Scientist: The starting design is a 94-residue minibinder against a bacterial ASCH domain-containing protein.

Target: MKAITLTQPWATLVAIGAKRIETRSWSTAYRGPLAIHAAKTFPKDARDLCRDLYPGAALFSSVLIAAGYDRIAQIPLGVVVATCELVAVKRIIPGYIKVLRDQMGHFNSEQEIAFGDYTPGRYAWILADVRSLDAPIPAKGALGLWEWSER

Starting binder: KELEELLKEFKSPFNLGVKYAKAFYEKGKITKEELIDLLEKFKGKYLEERFALVAKLLYKKGKISKETFEELIKAVESGAFVKTFFIFNKILKE

Modelled complex:
């Protein structure tokens, strides 16, 4: 199965269904099953988003707490956390955020937009049928799309 | 009172502009009157517009450099909100 590595908390946000669009600087022709792998490293700036230290953290914290993640130590690292379907990859052009708002409604669009980087020229990876793993599976990540053996 | 009533009008968890404006007030970067004025201007605005208003006020008050302001406005206007959060958080630490 193809896999992509995300820094936490974004990998868990995908797994719980709160983040449905992954934004990247590069595209792929691949469509189909995709494993979501959580990076082993957890940078301080990303950890700070999960704590109630900064206003932006309140959004990330509230979503994670509602899903049962009320301590940063519960956020898994170096594991596959979910599988999904990569159904589309769209180039982000000026005005793409307005399209998302029209399609998703205000609440869903503002949350999705806040979880990504929609700079024109980047790519929106559209994820569907996300299924979290009951027990996350340890795996070494790699750059880009990499091959994960379900073990 | 005035502030508390105005804050209640922003019921969405996506009031990130409100949360940052309030944080800058609590850190003494903006005044209570400036916070109230920002919150009035936020009405009917999208997330990027609210962030731009906060950035413009901080720059006008000399709280951020021209370089930081330009970086922040570019991030906000292009929809790079994770980068926007990191820049605002850095300003809050100062």

How does it sit?

Colleague: All structures and binding effects here are computed rather than measured. The binder's helix 6 lays Phe81, Val82, Phe85 and Phe86 across a largely hydrophobic target surface. Helix 2 covers target Pro55 and Leu59, binder Glu48 pairs with target Arg101, and binder Ser78 and Gly79 hydrogen-bond to a target loop, backbone to backbone. Each round mutates the best binder so far, the template.

Scientist: Round 1 is L47Y/N89D. Leu47 grazes target Arg101 and Glu110, and Asn89 rests on target Tyr54. True or false: the variant binds less tightly than the template.

Colleague: True, far less tightly in the prediction. No reliable pose emerges, so contacts cannot explain it.

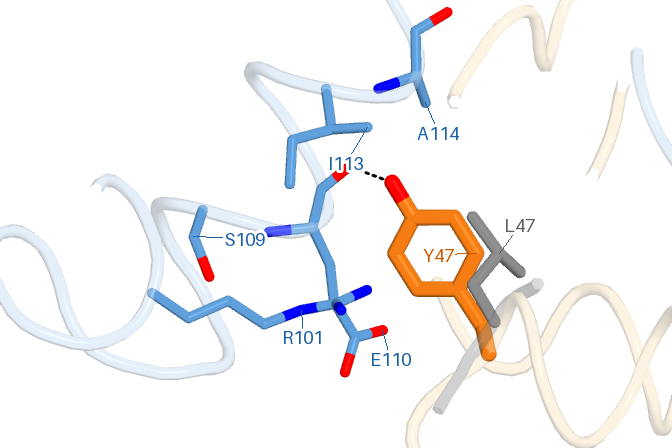
L47Y near target Arg101 and Glu110, with the old side chain gray, the new one orange and target residues blue. These views use one predicted model apiece and draw its polar contacts as dashes; a bond that most other predictions lack is treated as absent in the text.

Scientist: In Y46D/K93Y, Tyr46 leans on target Arg101, while Lys93 salt-bridges target Asp48, touches Tyr54 and lies near Lys44. Would this tighten or loosen the grip?

Colleague: Loosen it, as modelled. The pose is uncertain, though removing that salt bridge may contribute.

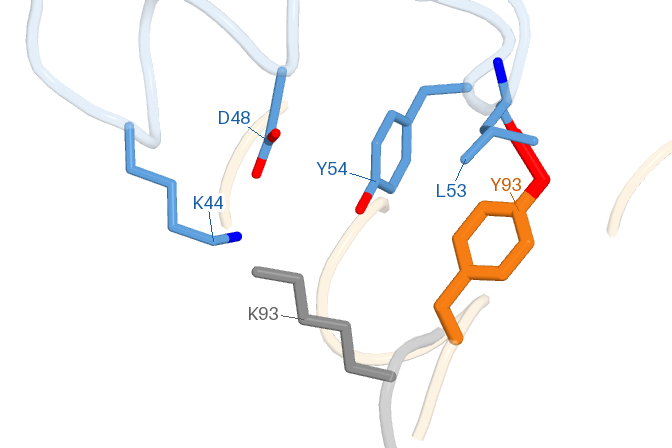
K93Y with target Lys44, Asp48 and Tyr54.

Scientist: Take F14E/K19H/L47P/V82I. On the target, loop residue Phe14 touches Leu59, Phe107 and Gln111; Lys19 touches Pro55 and Ala58; Leu47 grazes Arg101 and Glu110; Val82 meets Trp10 and Gly116. Would these strengthen the grip?

Colleague: Yes, predicted binding strengthens, and this becomes the template. Glu14 hydrogen-bonds to target His106 and touches Phe107 and Glu110. His19 keeps the lysine's partners, Pro47 settles against target Glu110, and Ile82 adds target Phe115. Isoleucine's extra carbon may fill space better, but no mutation is isolated.

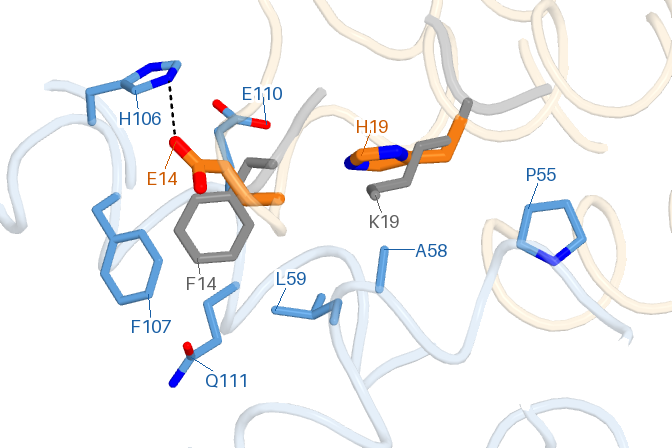
F14E/K19H with target Pro55, Ala58, His106 and Phe107.

Scientist: Next is Y20E/E48Q. Tyr20 covers target Pro55, and Glu48 salt-bridges target Arg101. Rate it positive, negative or null for affinity.

Colleague: Strongly negative, by prediction. Glu20 keeps target Pro55 and hydrogen-bonds to the Gly56 backbone, but Gln48 offers target Arg101 only a hydrogen bond, and some packing elsewhere disappears. Losing the charge pair plausibly outweighs the gains.

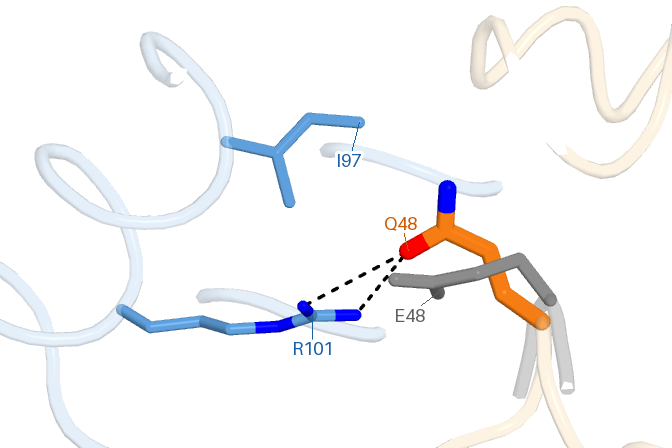
E48Q with target Ile97 and Arg101.

Scientist: In G79Y/F85Y, Gly79 bonds to the backbone of target Tyr118, and Phe85 contacts target Leu49, Phe60 and Ala114. True or false: this binds less tightly than the template.

Colleague: False; it is predicted to bind more tightly, and both mutations carry forward. Tyr79 keeps the backbone bond and lies against target Ile97 and Tyr118. Tyr85 retains target Leu49 and Phe60 and hydrogen-bonds to the Ala114 backbone. The added ring, the added hydroxyl or both could be responsible.

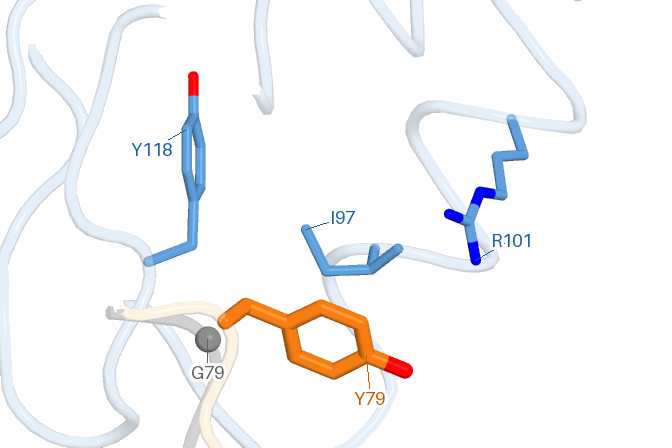
G79Y with target Ile97, Arg101 and Tyr118.

Scientist: Now P13I/E48D/I82D/L92M. Pro13 touches target Leu59 and Phe107, Glu48 pairs with target Arg101 near Glu110, Ile82 meets target Trp10 and Gly116, and Leu92 meets target Pro55. Tighter or looser?

Colleague: Much looser, computationally, with no dependable placement. Aspartate at 82 is a suspect, since burying a charge against tryptophan is usually costly.

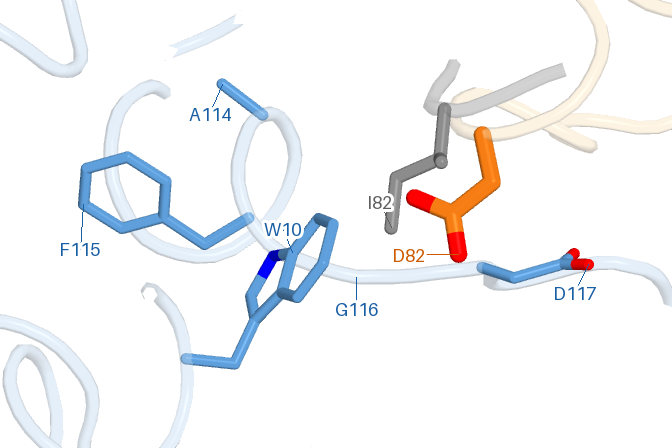
I82D laid onto the earlier design's pose, with target Trp10, Phe115 and Gly116.

Scientist: Would E14N/F86Y strengthen the grip? Glu14 hydrogen-bonds to target His106 and touches Glu110, while Phe86 lies on target Asp45 and Leu49.

Colleague: Yes, modelled binding strengthens, giving a new template. Asn14 contacts target Ala114, and Tyr86 keeps the same partners. Removing a negative charge beside target Glu110 may help, as may a more polar ring beside Asp45; the effects aren't separated.

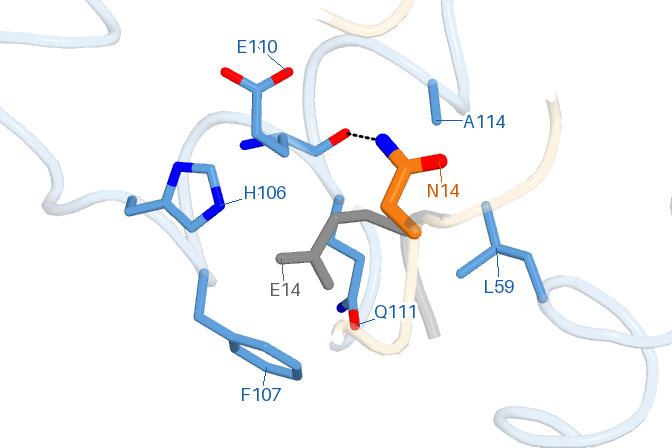
E14N with target His106, Glu110 and Ala114.

Scientist: Rate Y79H/F81I/I82R/L92K for affinity. Tyr79 holds target Ile97 and Tyr118, Phe81 touches target Ile113, Ile82 meets target Trp10 and Phe115, and Leu92 meets target Pro55.

Colleague: Strongly negative in the prediction, and the pose is unresolved. Again a charge at 82 may suit its aromatic neighbours poorly, though the other mutations confound that reading.

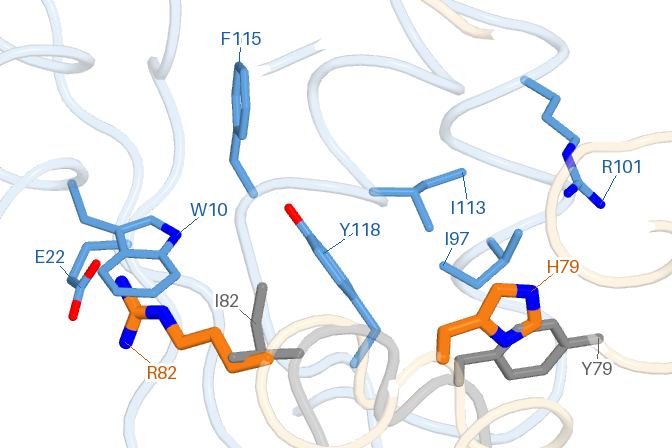
Y79H/I82R with target Trp10, Ile97, Phe115 and Tyr118.

Scientist: In P13F/Y20F/Y46D/S78Y, the old residues touch target Phe107, Pro55, Arg101 and Thr119 respectively, Ser78 also through a backbone bond. True or false: binding is weaker than the template's.

Colleague: True, it is expected to be far weaker. Without a trustworthy pose, the cause stays open.

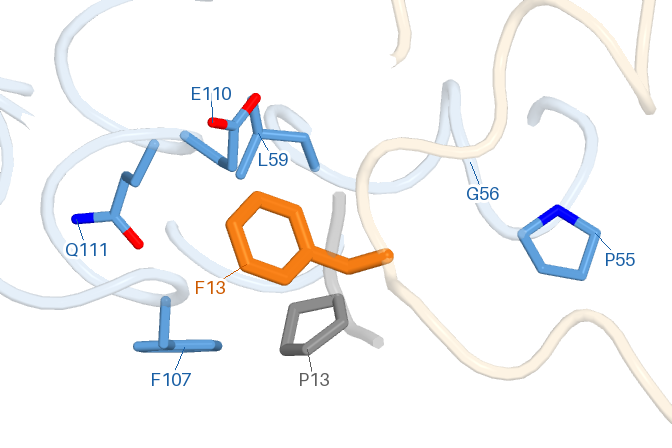
P13F with target Leu59 and Phe107.

Scientist: Would P13Y/N14E tighten or loosen the grip? Pro13 sits on target Phe107, and Asn14 on target Ala114.

Colleague: Loosen it, the prediction says. Both new residues touch target Phe107, and position 14 gives up Ala114. That fits a preference for asparagine over glutamate, but replacing proline could also make the binder's loop less rigid.

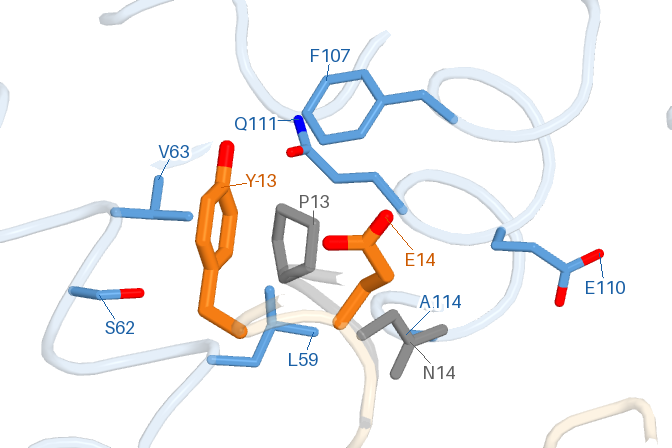
P13Y/N14E with target Phe107, Glu110 and Ala114.

Scientist: Consider N14E/H19K/Y79G/F81A. Asn14 touches target Ala114, His19 target Pro55 and Ala58, Tyr79 target Ile97 and Tyr118, and Phe81 target Ile113. Would it strengthen binding?

Colleague: No, the computed grip weakens greatly, and the binder has no convincing position. Stripping two aromatic side chains probably removes useful packing.

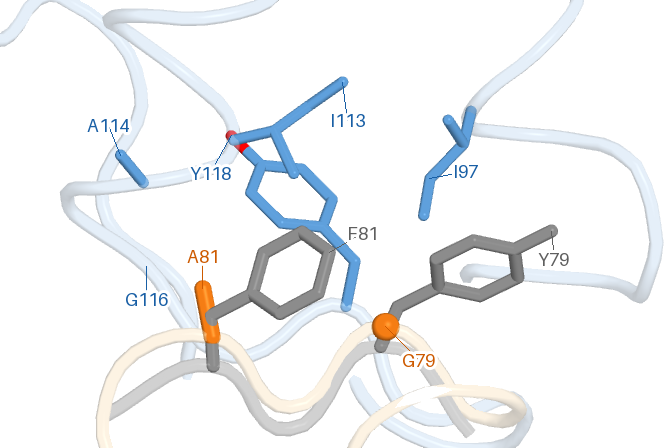
Y79G/F81A with target Ile97, Ile113 and Tyr118.

Scientist: How does Y46D/Y79G rate: positive, negative or null? Tyr46 leans on target Arg101, and Tyr79 on target Ile97 and Tyr118.

Colleague: Negative for predicted affinity, by a wide margin. Asp46 gains a salt bridge to target Arg101, and Gly79 keeps its backbone bond but loses the ring's packing. Apparently the new charge pair cannot replace what the tyrosines supply.

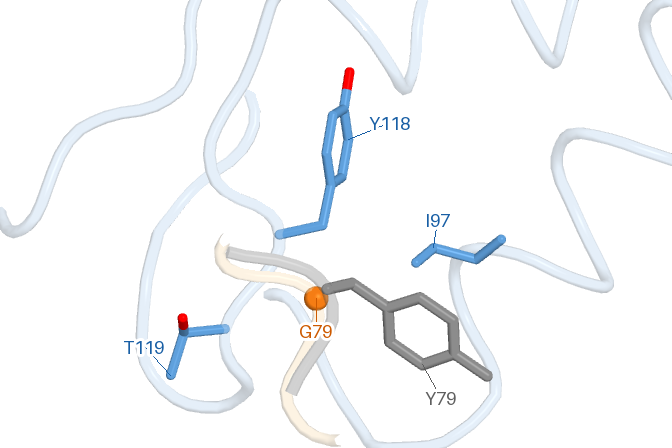
Y79G with target Ile97, Tyr118 and Thr119.

Scientist: Y46N/I82V changes Tyr46, on target Arg101, and Ile82, on target Trp10 and Phe115. True or false: it binds less tightly.

Colleague: True, far less tightly as modelled. Asn46 still touches target Arg101, while Val82 keeps target Trp10 but loses Phe115. Both side chains are smaller, so reduced surface coverage is a reasonable guess.

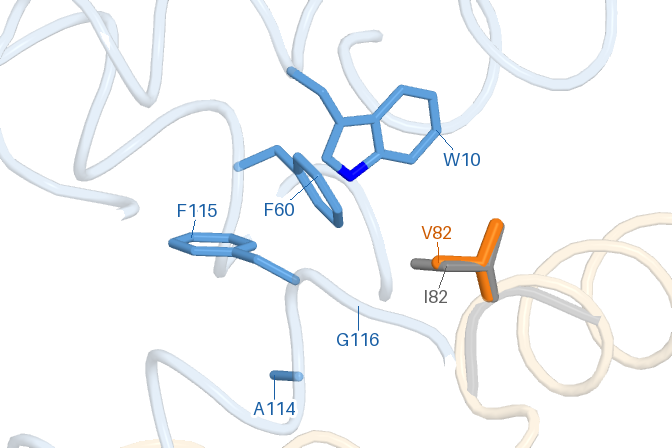
I82V with target Trp10 and Phe115.

Scientist: In F81V/Y85I, Phe81 contacts target Ile113, and Tyr85 holds target Leu49, Phe60 and the Ala114 backbone. Would the grip tighten or loosen?

Colleague: Loosen sharply, in a different predicted pose. Val81 now meets target Leu59, Phe107 and Glu110, and Ile85 meets target Ala58 and Leu59. The shift suggests that one or both rings help seat helix 6, which shorter, branched side chains may not manage.

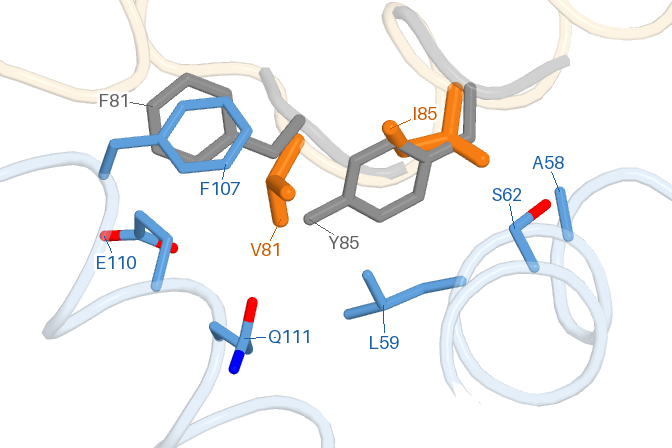
F81V/Y85I, with the old binder laid onto the new pose, near target Ala58, Leu59 and Phe107.

Scientist: Would Y20F/Y79M strengthen the grip? Tyr20 covers target Pro55, and Tyr79 lies against target Ile97 and Tyr118.

Colleague: No, predicted binding is much weaker, with no settled pose. Flexible methionine may substitute poorly for a ring, but the missing hydroxyl at 20 could matter too.

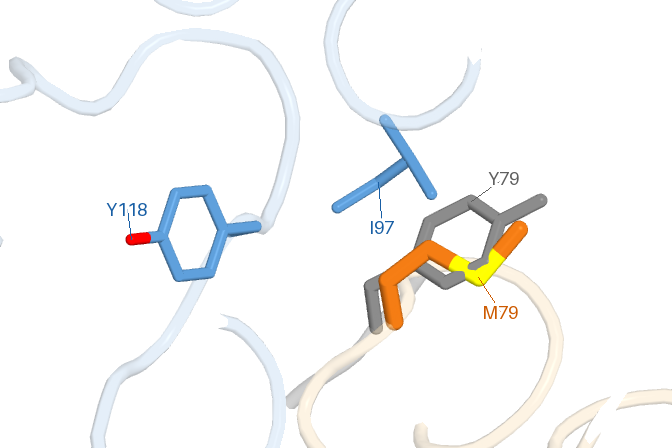
Y79M with target Ile97 and Tyr118.

Scientist: Rate E48D/Y79F. Glu48 salt-bridges target Arg101, and Tyr79 again has target Ile97 and Tyr118.

Colleague: Strongly negative for computed affinity, although both mutations are conservative. There is no reliable pose to inspect. Aspartate might be too short for the salt bridge, or the tyrosine's hydroxyl might matter in a way its contacts don't reveal.

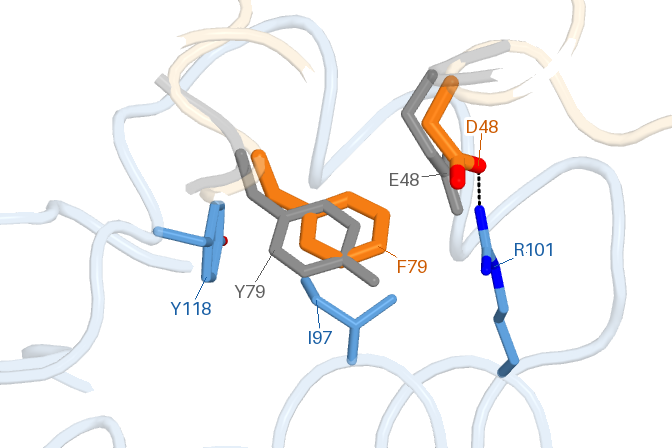
E48D/Y79F with target Ile97, Arg101 and Tyr118.

Scientist: In S78Y/N89V, Ser78 nestles against target Thr119 and bonds to its backbone, while Asn89 only brushes target Asp48, Leu49, Tyr54 and Pro55. True or false: binding weakens.

Colleague: True, and the predicted loss is large. Tyr78 retains a hydrogen bond to target Thr119 but not the packing, and Val89 touches target Asp48. A nonpolar group beside that charge may be unfavourable, though the contacts hardly explain so large a drop.

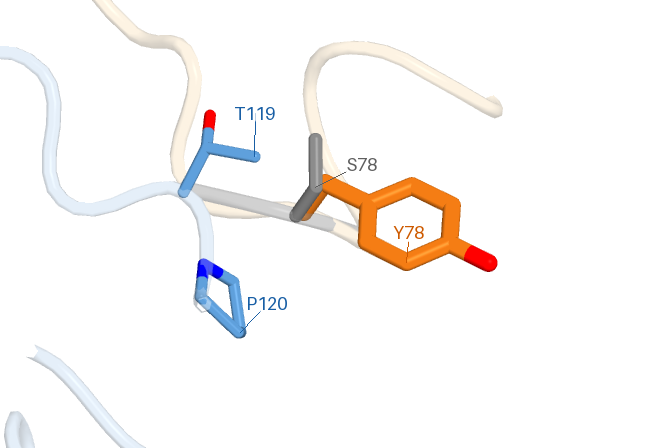
S78Y with target Thr119 and Pro120.

Scientist: Take P13K/A23L/Y86A/N89H. Pro13 touches target Phe107, Ala23 grazes target Pro55, Tyr86 covers target Asp45 and Leu49, and Asn89 has those same light contacts. Tighter or looser?

Colleague: Much looser, by prediction. Lys13 keeps target Phe107, Leu23 finds no lasting partner, Ala86 only skims target Asp45, and His89 meets target Asp48 and Leu49. Losing the ring at 86 is a plausible contributor.

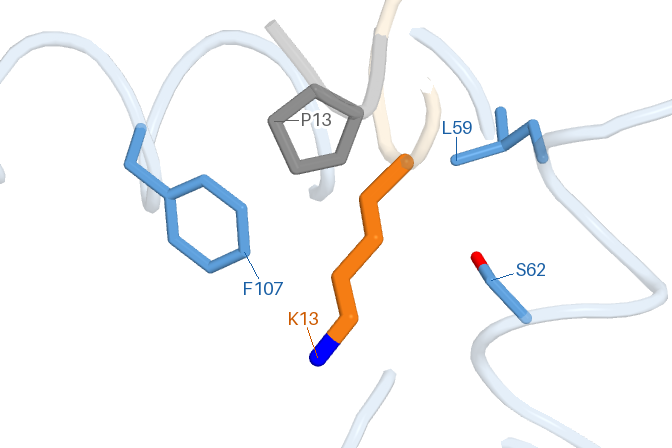
P13K with target Leu59, Ser62 and Phe107.

Scientist: Which design is best overall?

Colleague: The template from round 7, predicted to bind far better than the start, with a confidently modelled interface. Relative to the start, it carries F14N/K19H/L47P/G79Y/V82I/F85Y/F86Y.

Final binder: KELEELLKEFKSPNNLGVHYAKAFYEKGKITKEELIDLLEKFKGKYPEERFALVAKLLYKKGKISKETFEELIKAVESYAFIKTYYIFNKILKE

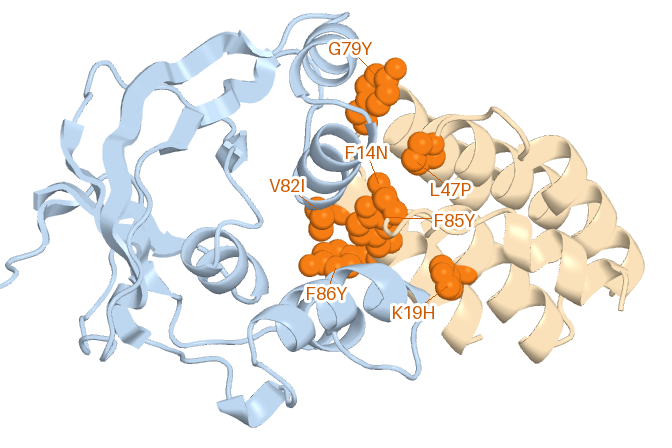
The final complex, with the target pale blue, the binder pale orange and side chains that differ from the start as orange spheres.

Scientist: So what does this target want from a binder?

Colleague: The predictions favor large hydrophobic side chains along helix 6 and the loop before it. That means Tyr79 on target Ile97 and Tyr118, Phe81 on target Ile113, Ile82 on target Trp10 and Phe115, and Tyr86 on target Asp45 and Leu49. Tyr85 combines packing against target Leu49 and Phe60 with a hydrogen bond to the Ala114 backbone.

Around that core, they favor Tyr46 and Glu48 at target Arg101, Pro47 at target Glu110, Lys93 at target Asp48, and backbone bonds from Ser78 and Tyr79 to target Thr119 and Tyr118. Binder His19, Tyr20 and Leu92 surround target Pro55, while Pro13 and a neutral Asn14 meet target Phe107 and Ala114.

Because the mutations come in groups, each preference is an inference. Taken together, the predictions argue against placing a charge at 82, shrinking the interface aromatics, or shortening or neutralizing Glu48, even when the variant gains a polar contact elsewhere.